The target is a SLOG family protein from Actinomycetes. Its binding site is a patch of helices and loops where exposed nonpolar side chains lie among arginines. The binder is a helical miniprotein of 90 residues. Nothing here has been measured: every structure and every effect on binding is computed.

Target sequence: MTDTSPPSTYRVLVTGSRDWDDPERVRFELNSIYDALISPGQTMTVVHGACPTGADRHAHQWCADRQRFGGPVIEEQHPATWLTHSRAAGPLRNKHMVDLGADLCLAFIRAGSRGATHCARLAEAADIPIRRYTA

Starting binder: QLKVERHPKGKALLDQILDLFRQLQDESLSEDEQKAIIQQIKALYEQILKAVPDLTYEDNIQLYQLIADETGDEDAVSIMGQAYQVIQAQ

Predicted starting complex, target first:
Amino acid sequence: MTDTSPPSTYRVLVTGSRDWDDPERVRFELNSIYDALISPGQTMTVVHGACPTGADRHAHQWCADRQRFGGPVIEEQHPATWLTHSRAAGPLRNKHMVDLGADLCLAFIRAGSRGATHCARLAEAADIPIRRYTA
Amino acid sequence: QLKVERHPKGKALLDQILDLFRQLQDESLSEDEQKAIIQQIKALYEQILKAVPDLTYEDNIQLYQLIADETGDEDAVSIMGQAYQVIQAQ
């Protein structure tokens, strides 16, 4: 099924509050990116922090839905290693995700969220294009 | 009221977890002290899972959210989620 061209992937970094409670907004934005991919052999990689709630969870569910029907979606999870690095695990994971690079960052941030705000700031400092959503 | 809160042993274990998350907020803790507290949290959660074996995914998510809300600890949901994954992999 692959063609002879080098594989390509469009990398979307999702960051967001653990209490983001509008999953349809996350799904809409991911669908919009997915629907704009038109090249044969192109994949979409969704990168997120694997939090069991909020935008990470909504992105996970979206990826699972697309993969269930054979969509060319790769889910790249980066869970924080709290048992190993304690409180430093969150910032270390955010830095790692941003350092791997992305073509676009989607930030779904509720007021008071320090982790998602940190990740968005790192992405911005790395010159990753960013779209911000607030609730 | 959550299933864990309605269970007397579960409630007692939850209260200990809440106290440990409050202790974890002390910025003077060394990395080793933080790790020890997180390991104790995991151990108490394992005891909750044994005492209240019928917790669904949604029950566990609600538990994590309660802990985060009661303590104001933004990391609590992710910490509890990792603890769960480690417990289930044993």
């Amino acid at each position: 099924m692959t063609d002879t061209s080098p594989p390509s992937t469009y990398r979307v970094l999702v960051t967001g509050s653990r209490d983001w409670d509008d999953p349809e907004r996350v799904r809409f934005e991911l669908n919009s990116i997915y629907d704009a991919l038109i090249s044969p052999g192109q994949t979409m990689t969704v990168v997120h922090g694997a939090c069991p709630t909020g935008a990470d969870r909504h992105a996970h569910q979206w990826c699972a839905d697309r993969q269930r029907f054979g969509g060319p979606v790769i889910e790249e999870q980066h869970p924080a290693t709290w048992l190993t690095h304690s409180r430093a695990a969150g910032p270390l994971r955010n830095k790692h995700m941003v350092d791997l690079g992305a073509d676009l960052c989607l930030a779904f941030i509720r007021a008071g969220s320090r982790g998602a705000t940190h990740c968005a700031r790192l992405a911005e400092a790395a010159d990753i294009p960013i779209r911000r959503y607030t609730a | 009221q959550l299933k864990v809160e309605r269970h007397p042993k579960g409630k007692a274990l939850l209260d200990q977890i809440l106290d440990l998350f409050r202790q974890l907020q002390d910025e003077s803790l060394s990395e080793d002290e933080q790790k020890a507290i997180i390991q104790q949290i995991k151990a108490l959660y394992e005891q909750i899972l044994k005492a209240v074996p019928d917790l669904t995914y949604e029950d566990n998510i609600q538990l994590y959210q309660l802990i985060a809300d009661e303590t104001g600890d933004e990391d609590a949901v992710s910490i509890m989620g990792q603890a769960y994954q480690v417990i289930q992999a044993q």

At the outset, binder helices 2 and 4 flank the target's Trp82 and Leu83, while helix 3 covers its Pro52 and Thr53. Acidic binder residues meet the target's Arg18, Arg87 and Arg114. Each variant is compared with the parent sequence, the best design up to that point.

The Ile61Thr+Glu74Trp variant has a far lower predicted affinity than the parent sequence. In the parent, Ile61 of helix 3 rests on the target's Pro52 and Thr53, and loop residue Glu74 hydrogen-bonds to the target's Ser113 and the backbone of Arg114 and Gly115. The variant cannot be placed reliably. Threonine offers less nonpolar surface and tryptophan cannot accept those hydrogen bonds, so either could be responsible.

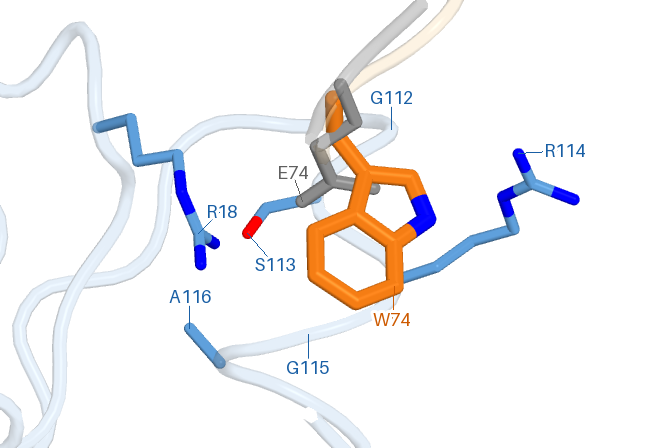
Glu74Trp near target Ser113, Arg114 and Gly115, with the old side chain gray, the new one orange and target residues blue. The close-ups each come from a single predicted structure, whose polar contacts are dashed; the text follows the consensus of the predictions, so the two can differ.

Leu24Gln+Glu74Gly+Gly81Ala registers as a predicted regression. Gln24 in helix 1 stays against the target's Arg87 and adds a backbone hydrogen bond, and Ala81 in helix 4 settles on the target's Pro52. Gly74, however, gives up all of the glutamate's hydrogen bonds and only grazes the target's Arg18. That loss probably outweighs the gains, although the binder's Gln34 and Tyr57 also shed contacts.

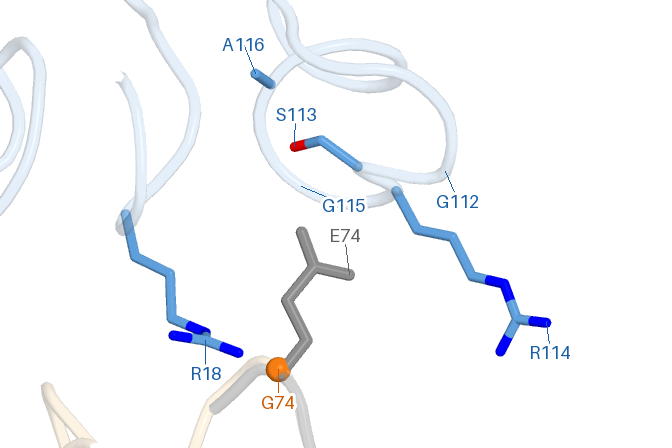
Glu74Gly with target Arg18, Ser113, Arg114 and Gly115.

Leu18Met+Gln25Asn+Gln65Glu is expected to improve binding, and it becomes the parent sequence. In helix 1, Asn25 hydrogen-bonds to the target's Arg87, which the longer glutamine only brushed, and the backbone of neighboring Leu24 bonds to the same arginine. Binder position 18 makes no lasting contact as either residue, and position 65 remains at the edge of the target's Thr53. A better hold on Arg87 is a plausible cause, but the mutations are not separated.

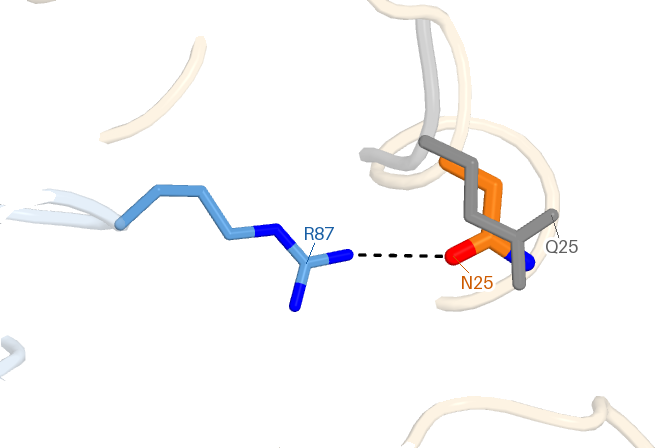
Gln25Asn beside target Arg87.

Think of Ile38Tyr+Asp75Gly+Ile79Ala as a large downgrade to predicted binding. The parent's Ile38, Asp75 and Ile79 all lie against the target's Trp82, with Ile38 also touching Leu83 and Ser86, and Asp75 forming a salt bridge to Arg87. No dependable complex emerges for the variant. Enlarging one side chain while cutting back the others probably spoils the fit around the tryptophan, and the bridging charge is gone too.

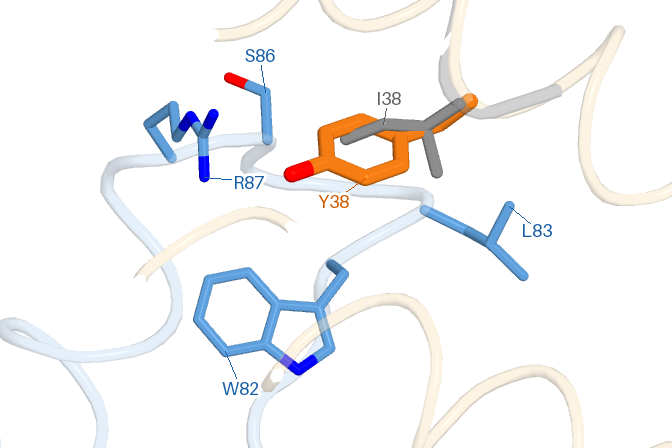
Ile38Tyr, laid onto the parent's pose, with target Trp82, Leu83, Ser86 and Arg87.

In terms of modelled binding, Glu74Trp+Ile79Leu makes the binder far inferior to its parent. Leu79 still meets the target's Trp82. Trp74 lies against the target's Arg18 and Asp19, abandoning the glutamate's hydrogen bonds and its salt bridge to Arg114. New salt bridges from the binder's Glu58 and Asp75 do not compensate. Every replacement of Glu74 has accompanied a decline, which suggests that this part of the target favors a carboxylate.

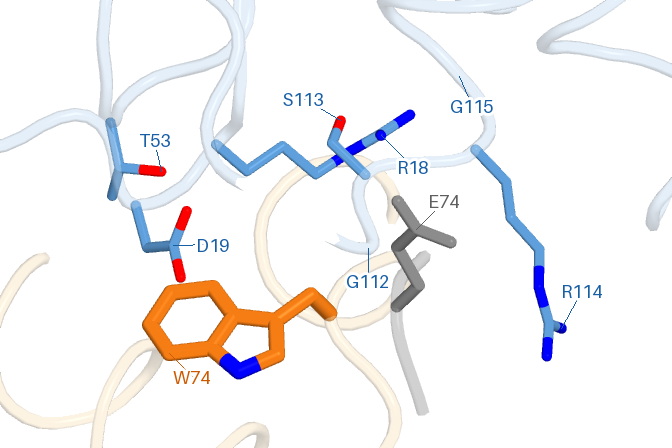
Glu74Trp with target Arg18, Asp19, Ser113 and Arg114.

The computed affinity of Asp75Glu+Ile79His is much lower than the parent's, and its position on the target is uncertain. Glutamate keeps the charge that pairs with the target's Arg87 but carries it farther out. Histidine puts a polar ring where isoleucine met the target's Trp82. Either reach or polarity may be the difficulty in this stretch of helix 4.

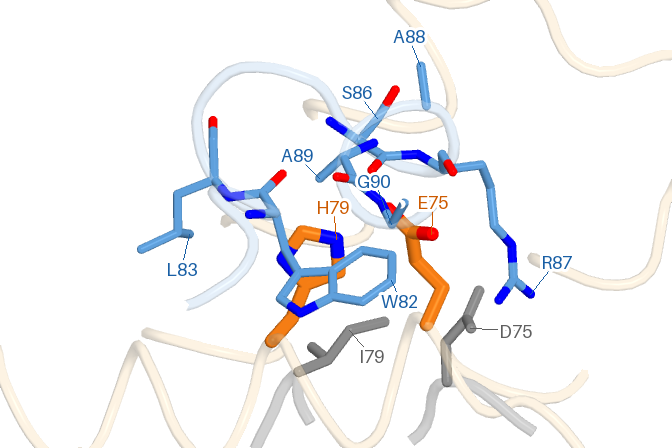
Asp75Glu and Ile79His, laid onto the parent's pose, near target Trp82 and Arg87.

Lys42Leu+Gln82Glu+Val86Glu brings essentially no predicted change, and the parent is retained. Binder positions 42 and 86 both keep touching the target's Leu83, though one loses a charge and the other gains one. Glu82 in helix 4 preserves hydrogen bonds to the backbone of the target's Trp82 and Leu83, drops the one to Ala80, and adds packing against Leu83. The rim around this leucine seems tolerant, unless opposing effects cancel.

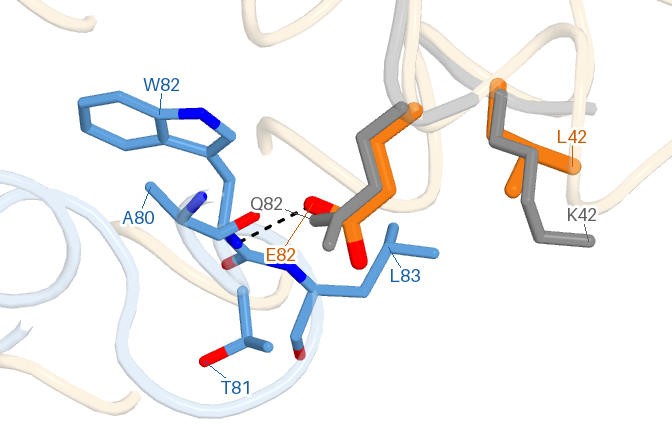
Gln82Glu and Lys42Leu around target Thr81, Trp82 and Leu83.

Gln23Glu+Gln82Glu is expected to strengthen binding and is carried forward as the parent sequence. Glu82 makes the same contacts as in the preceding variant. It lies at the start of a target helix, where free backbone NH groups suit a negative charge. Position 23 in helix 1 has no persistent contact before or after, but added negative charge may complement the arginine-rich site. Neither mutation can be credited alone.

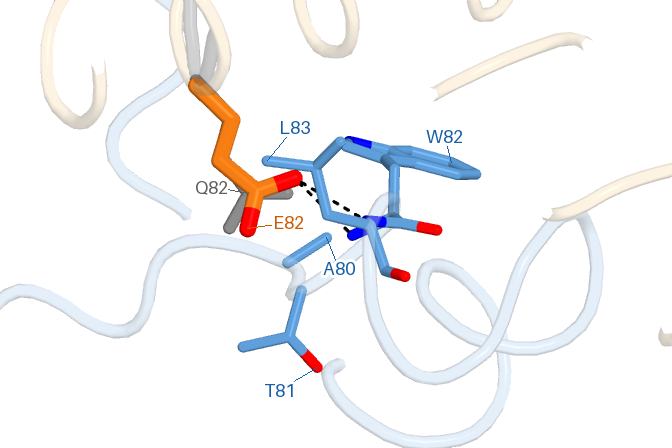
Gln82Glu with target Ala80, Thr81, Trp82 and Leu83.

Tyr57Arg+Asp73Glu+Glu82Asn amounts to a severe downgrade in predicted binding, with no trustworthy placement on the target. The parent's Tyr57, in helix 3, hydrogen-bonds to the target's Arg57 and Pro52 backbone, so an arginine here would face a like charge. Glu73 lengthens a loop side chain that bridges to the target's Arg87, and the short, neutral Asn82 may not reach the backbone that glutamate held. Any of these could contribute.

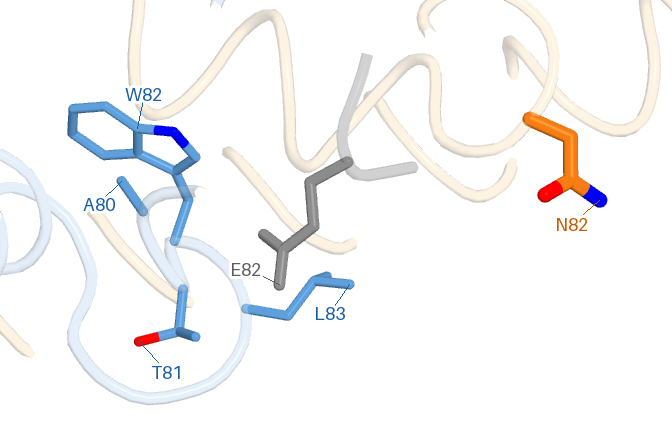
Glu82Asn, laid onto the parent's pose, with target Thr81, Trp82 and Leu83.

Ala43Gly+Gly81Trp leaves the binder on par with the parent in modelled binding and is not adopted. Position 43 in helix 2 has no steady contact either way. Trp81 covers the target's Pro52, which glycine scarcely reached, but the binder's Tyr64 loses its contact with that proline. One ring appears simply to take over from another.

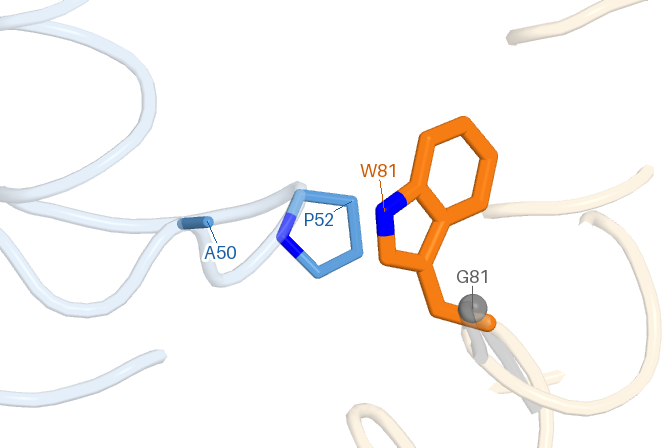
Gly81Trp beside target Ala50 and Pro52.

The predicted affinity of Tyr57Glu+Asp73Glu+Ser78Val falls below the parent's. Glu57 trades the tyrosine's hydrogen bonds for a salt bridge with the target's Arg57, and Glu73 keeps the bridge to its Arg87. Ser78 in helix 4 had hydrogen-bonded to the target's Trp82, whereas valine has no hydroxyl and touches its Arg18 instead. This lost bond may matter, as may the loosening of the binder's Leu24 and Asn25 from Arg87.

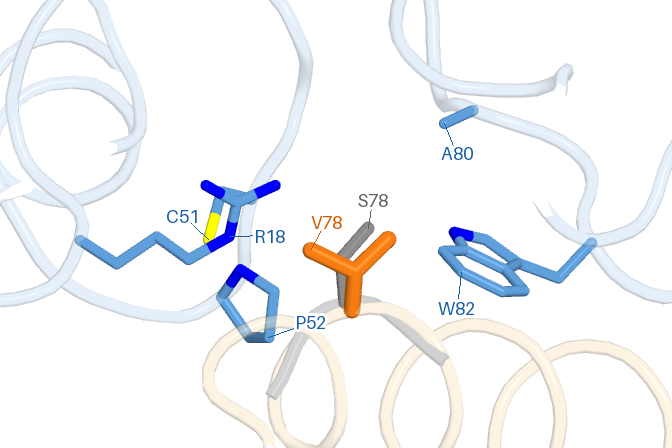
Ser78Val with target Arg18, Pro52 and Trp82.

Lys35Val+Glu65Thr+Asp69Trp counts as a regression in computed binding. Val35 in helix 2 keeps contact with the target's Ser86 but not Thr84, and Thr65 only skims its Thr53, against which the parent's glutamate now rests. Trp69 in helix 3 forfeits the aspartate's salt bridge to the target's Arg18 and finds no steady partner. Each mutation gives something up, and the effects probably accumulate.

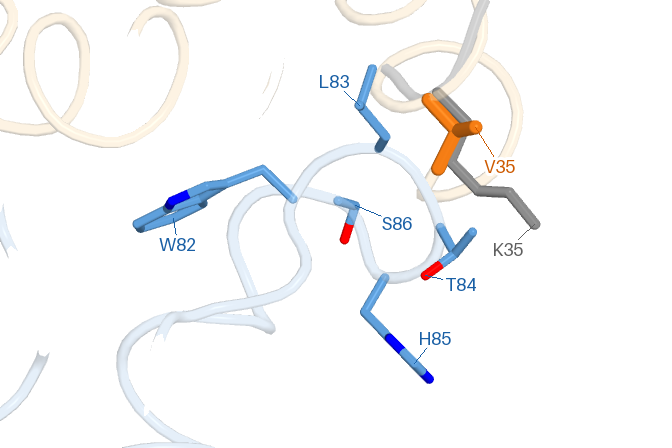
Lys35Val near target Thr84 and Ser86.

Leu24Glu+Tyr57Ser+Asp69Glu is expected to weaken binding greatly. The original side chains engage the target's Arg87, its Pro52 and Arg57, and its Arg18, respectively, and none of the replacements holds a stable contact. Serine is presumably too short to stand in for tyrosine. The glutamates show that a complementary charge does not guarantee a salt bridge, since geometry must also allow one.

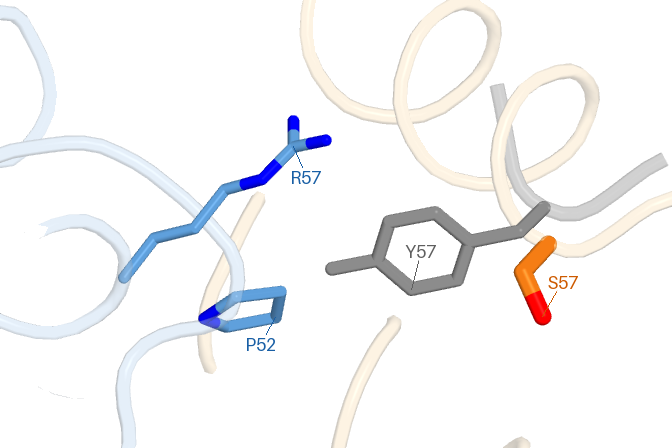
Tyr57Ser with target Pro52 and Arg57.

Think of Asn25Asp+Val77Phe as a steep downgrade to predicted binding. Locally, both look productive: Asp25 turns a hydrogen bond with the target's Arg87 into a salt bridge, and Phe77 in helix 4 retains the target's Pro52 and Thr53 while touching Arg18. Yet the binder's Tyr64 and Glu65 lose their packing against Pro52 and Thr53, and Leu24 loses its backbone hydrogen bond. The larger ring may be crowding helix 3 off this patch.

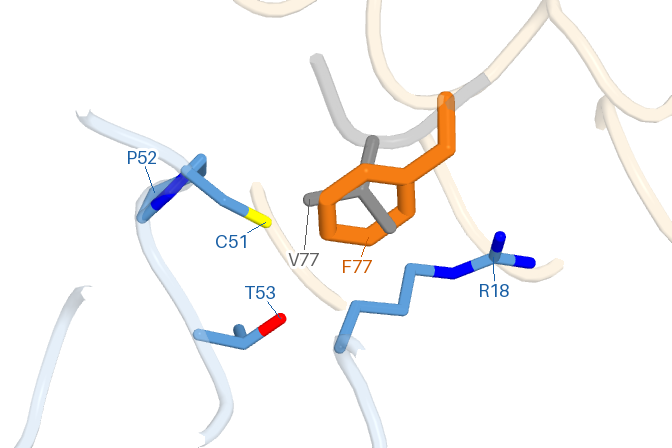
Val77Phe with target Arg18, Pro52 and Thr53.

In modelled binding, Glu65Ile+Asp75Pro ranks far below the parent. Ile65 still meets the target's Thr53 and Pro75 its Trp82, but the aspartate's salt bridge to Arg87 disappears. The binder's Leu24 and Asn25 also lose contacts with that arginine. Together with the glycine and glutamate variants, this suggests that aspartate's charge and length both matter at position 75, although it is never changed alone.

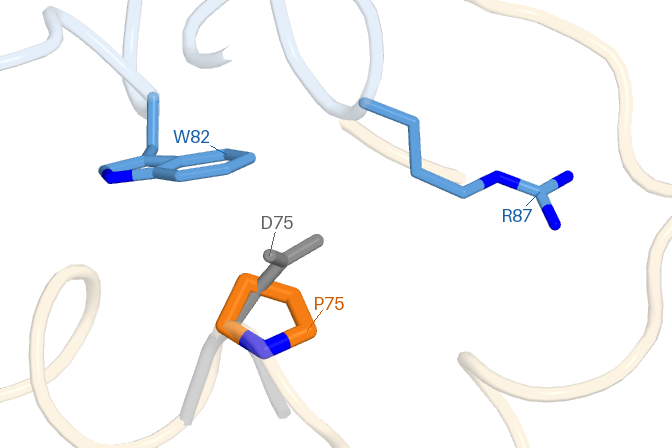
Asp75Pro with target Trp82 and Arg87.

The Met18Leu+Tyr64Trp+Glu65Gln variant has about the same predicted affinity as the parent, which stays in place. Binder position 18 still has no steady contact, Trp64 takes over the tyrosine's contact with the target's Pro52, and Gln65 stays on its Thr53. Some contacts from the binder's Ile38, Gln39 and Tyr57 lapse. Since positions 18 and 65 revert to their starting residues at no net cost, Met18 and Glu65 seem dispensable.

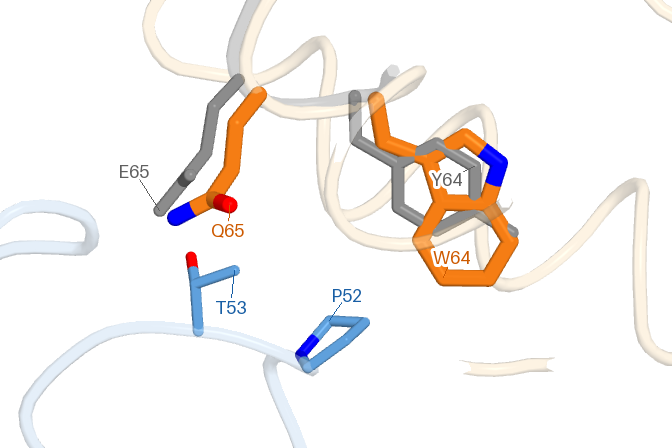
Tyr64Trp and Glu65Gln over target Pro52 and Thr53.

Lys35Ala+Ile79Val+Val86Ile represents a large predicted regression. Ala35 exchanges the lysine's packing against the target's Thr84 and Ser86 for a backbone hydrogen bond to Ser86, while the binder's Gln34 loses its own bond to that serine. Val79 and Ile86 keep their respective target partners, Trp82 and Leu83. A looser fit at positions 35 and 79 is possible, but these modest changes do not fully explain the size of the drop.

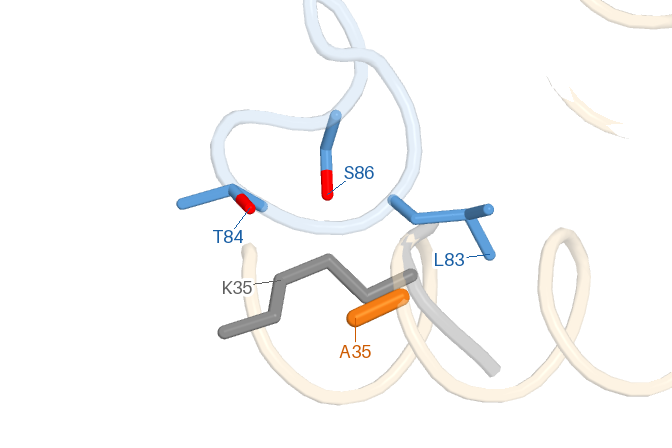
Lys35Ala with target Leu83, Thr84 and Ser86.

Asn25Asp+Gln39Ala+Tyr57Glu is expected to leave binding about as it is and is not kept. Asp25 and Ala39 make only glancing contact with the target's Arg87 and Leu83, respectively, where the parent's residues had a hydrogen bond and packing. Glu57 again bridges to the target's Arg57, perhaps offsetting those losses. The tolerance of Asp25 and Glu57 here suggests that their earlier variants suffered mainly from the accompanying mutations.

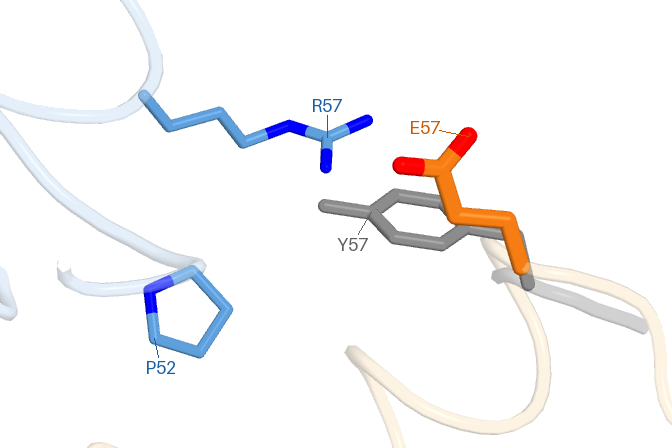
Tyr57Glu with target Pro52 and Arg57.

The best design overall carries Leu18Met+Gln23Glu+Gln25Asn+Gln65Glu+Gln82Glu. It is predicted to bind far better than the starting binder, with a confidently modelled interface.

Final binder: QLKVERHPKGKALLDQIMDLFRELNDESLSEDEQKAIIQQIKALYEQILKAVPDLTYEDNIQLYELIADETGDEDAVSIMGEAYQVIQAQ

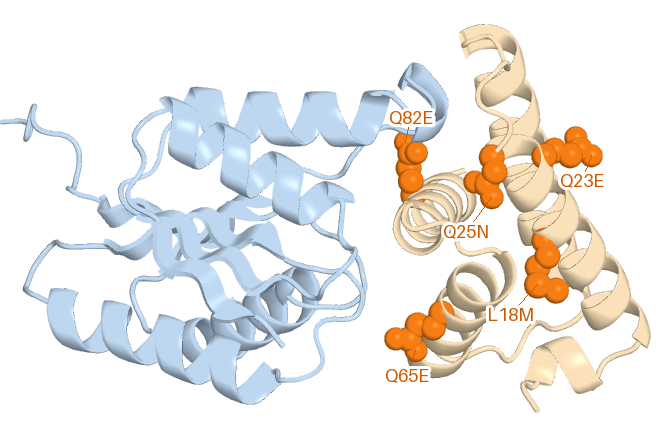
The whole final complex, with the target pale blue, the binder pale orange and side chains that differ from the start as orange spheres.

The predictions favor a binder that fits closely around the target's nonpolar patches and surrounds them with well-placed polar groups, though combined mutations leave individual roles inferred. The target's Trp82 and Leu83 are best served by binder Ile38 and Ile79, a hydroxyl at position 78, and Glu82 reaching the helix backbone. The target's Pro52 and Thr53 suit compact aliphatic residues, Ile61 and Val77, with an aromatic ring at position 64.

Among polar contacts, the models favor binder Glu74 at target residues 113 to 115 and Asp69 at the target's Arg18. They place Asp73 and Asp75 at its Arg87, supported by Leu24 and Asn25, and Gln34 and Lys35 at its Ser86. Binder position 57 accepts tyrosine or glutamate opposite the target's Arg57, while positions 39, 42, 65, 81 and 86 appear to allow some latitude. The predictions disfavor removing or lengthening the anchoring carboxylates, facing a target arginine with another arginine, adding bulk at binder positions 38 or 77, and replacing Ile79.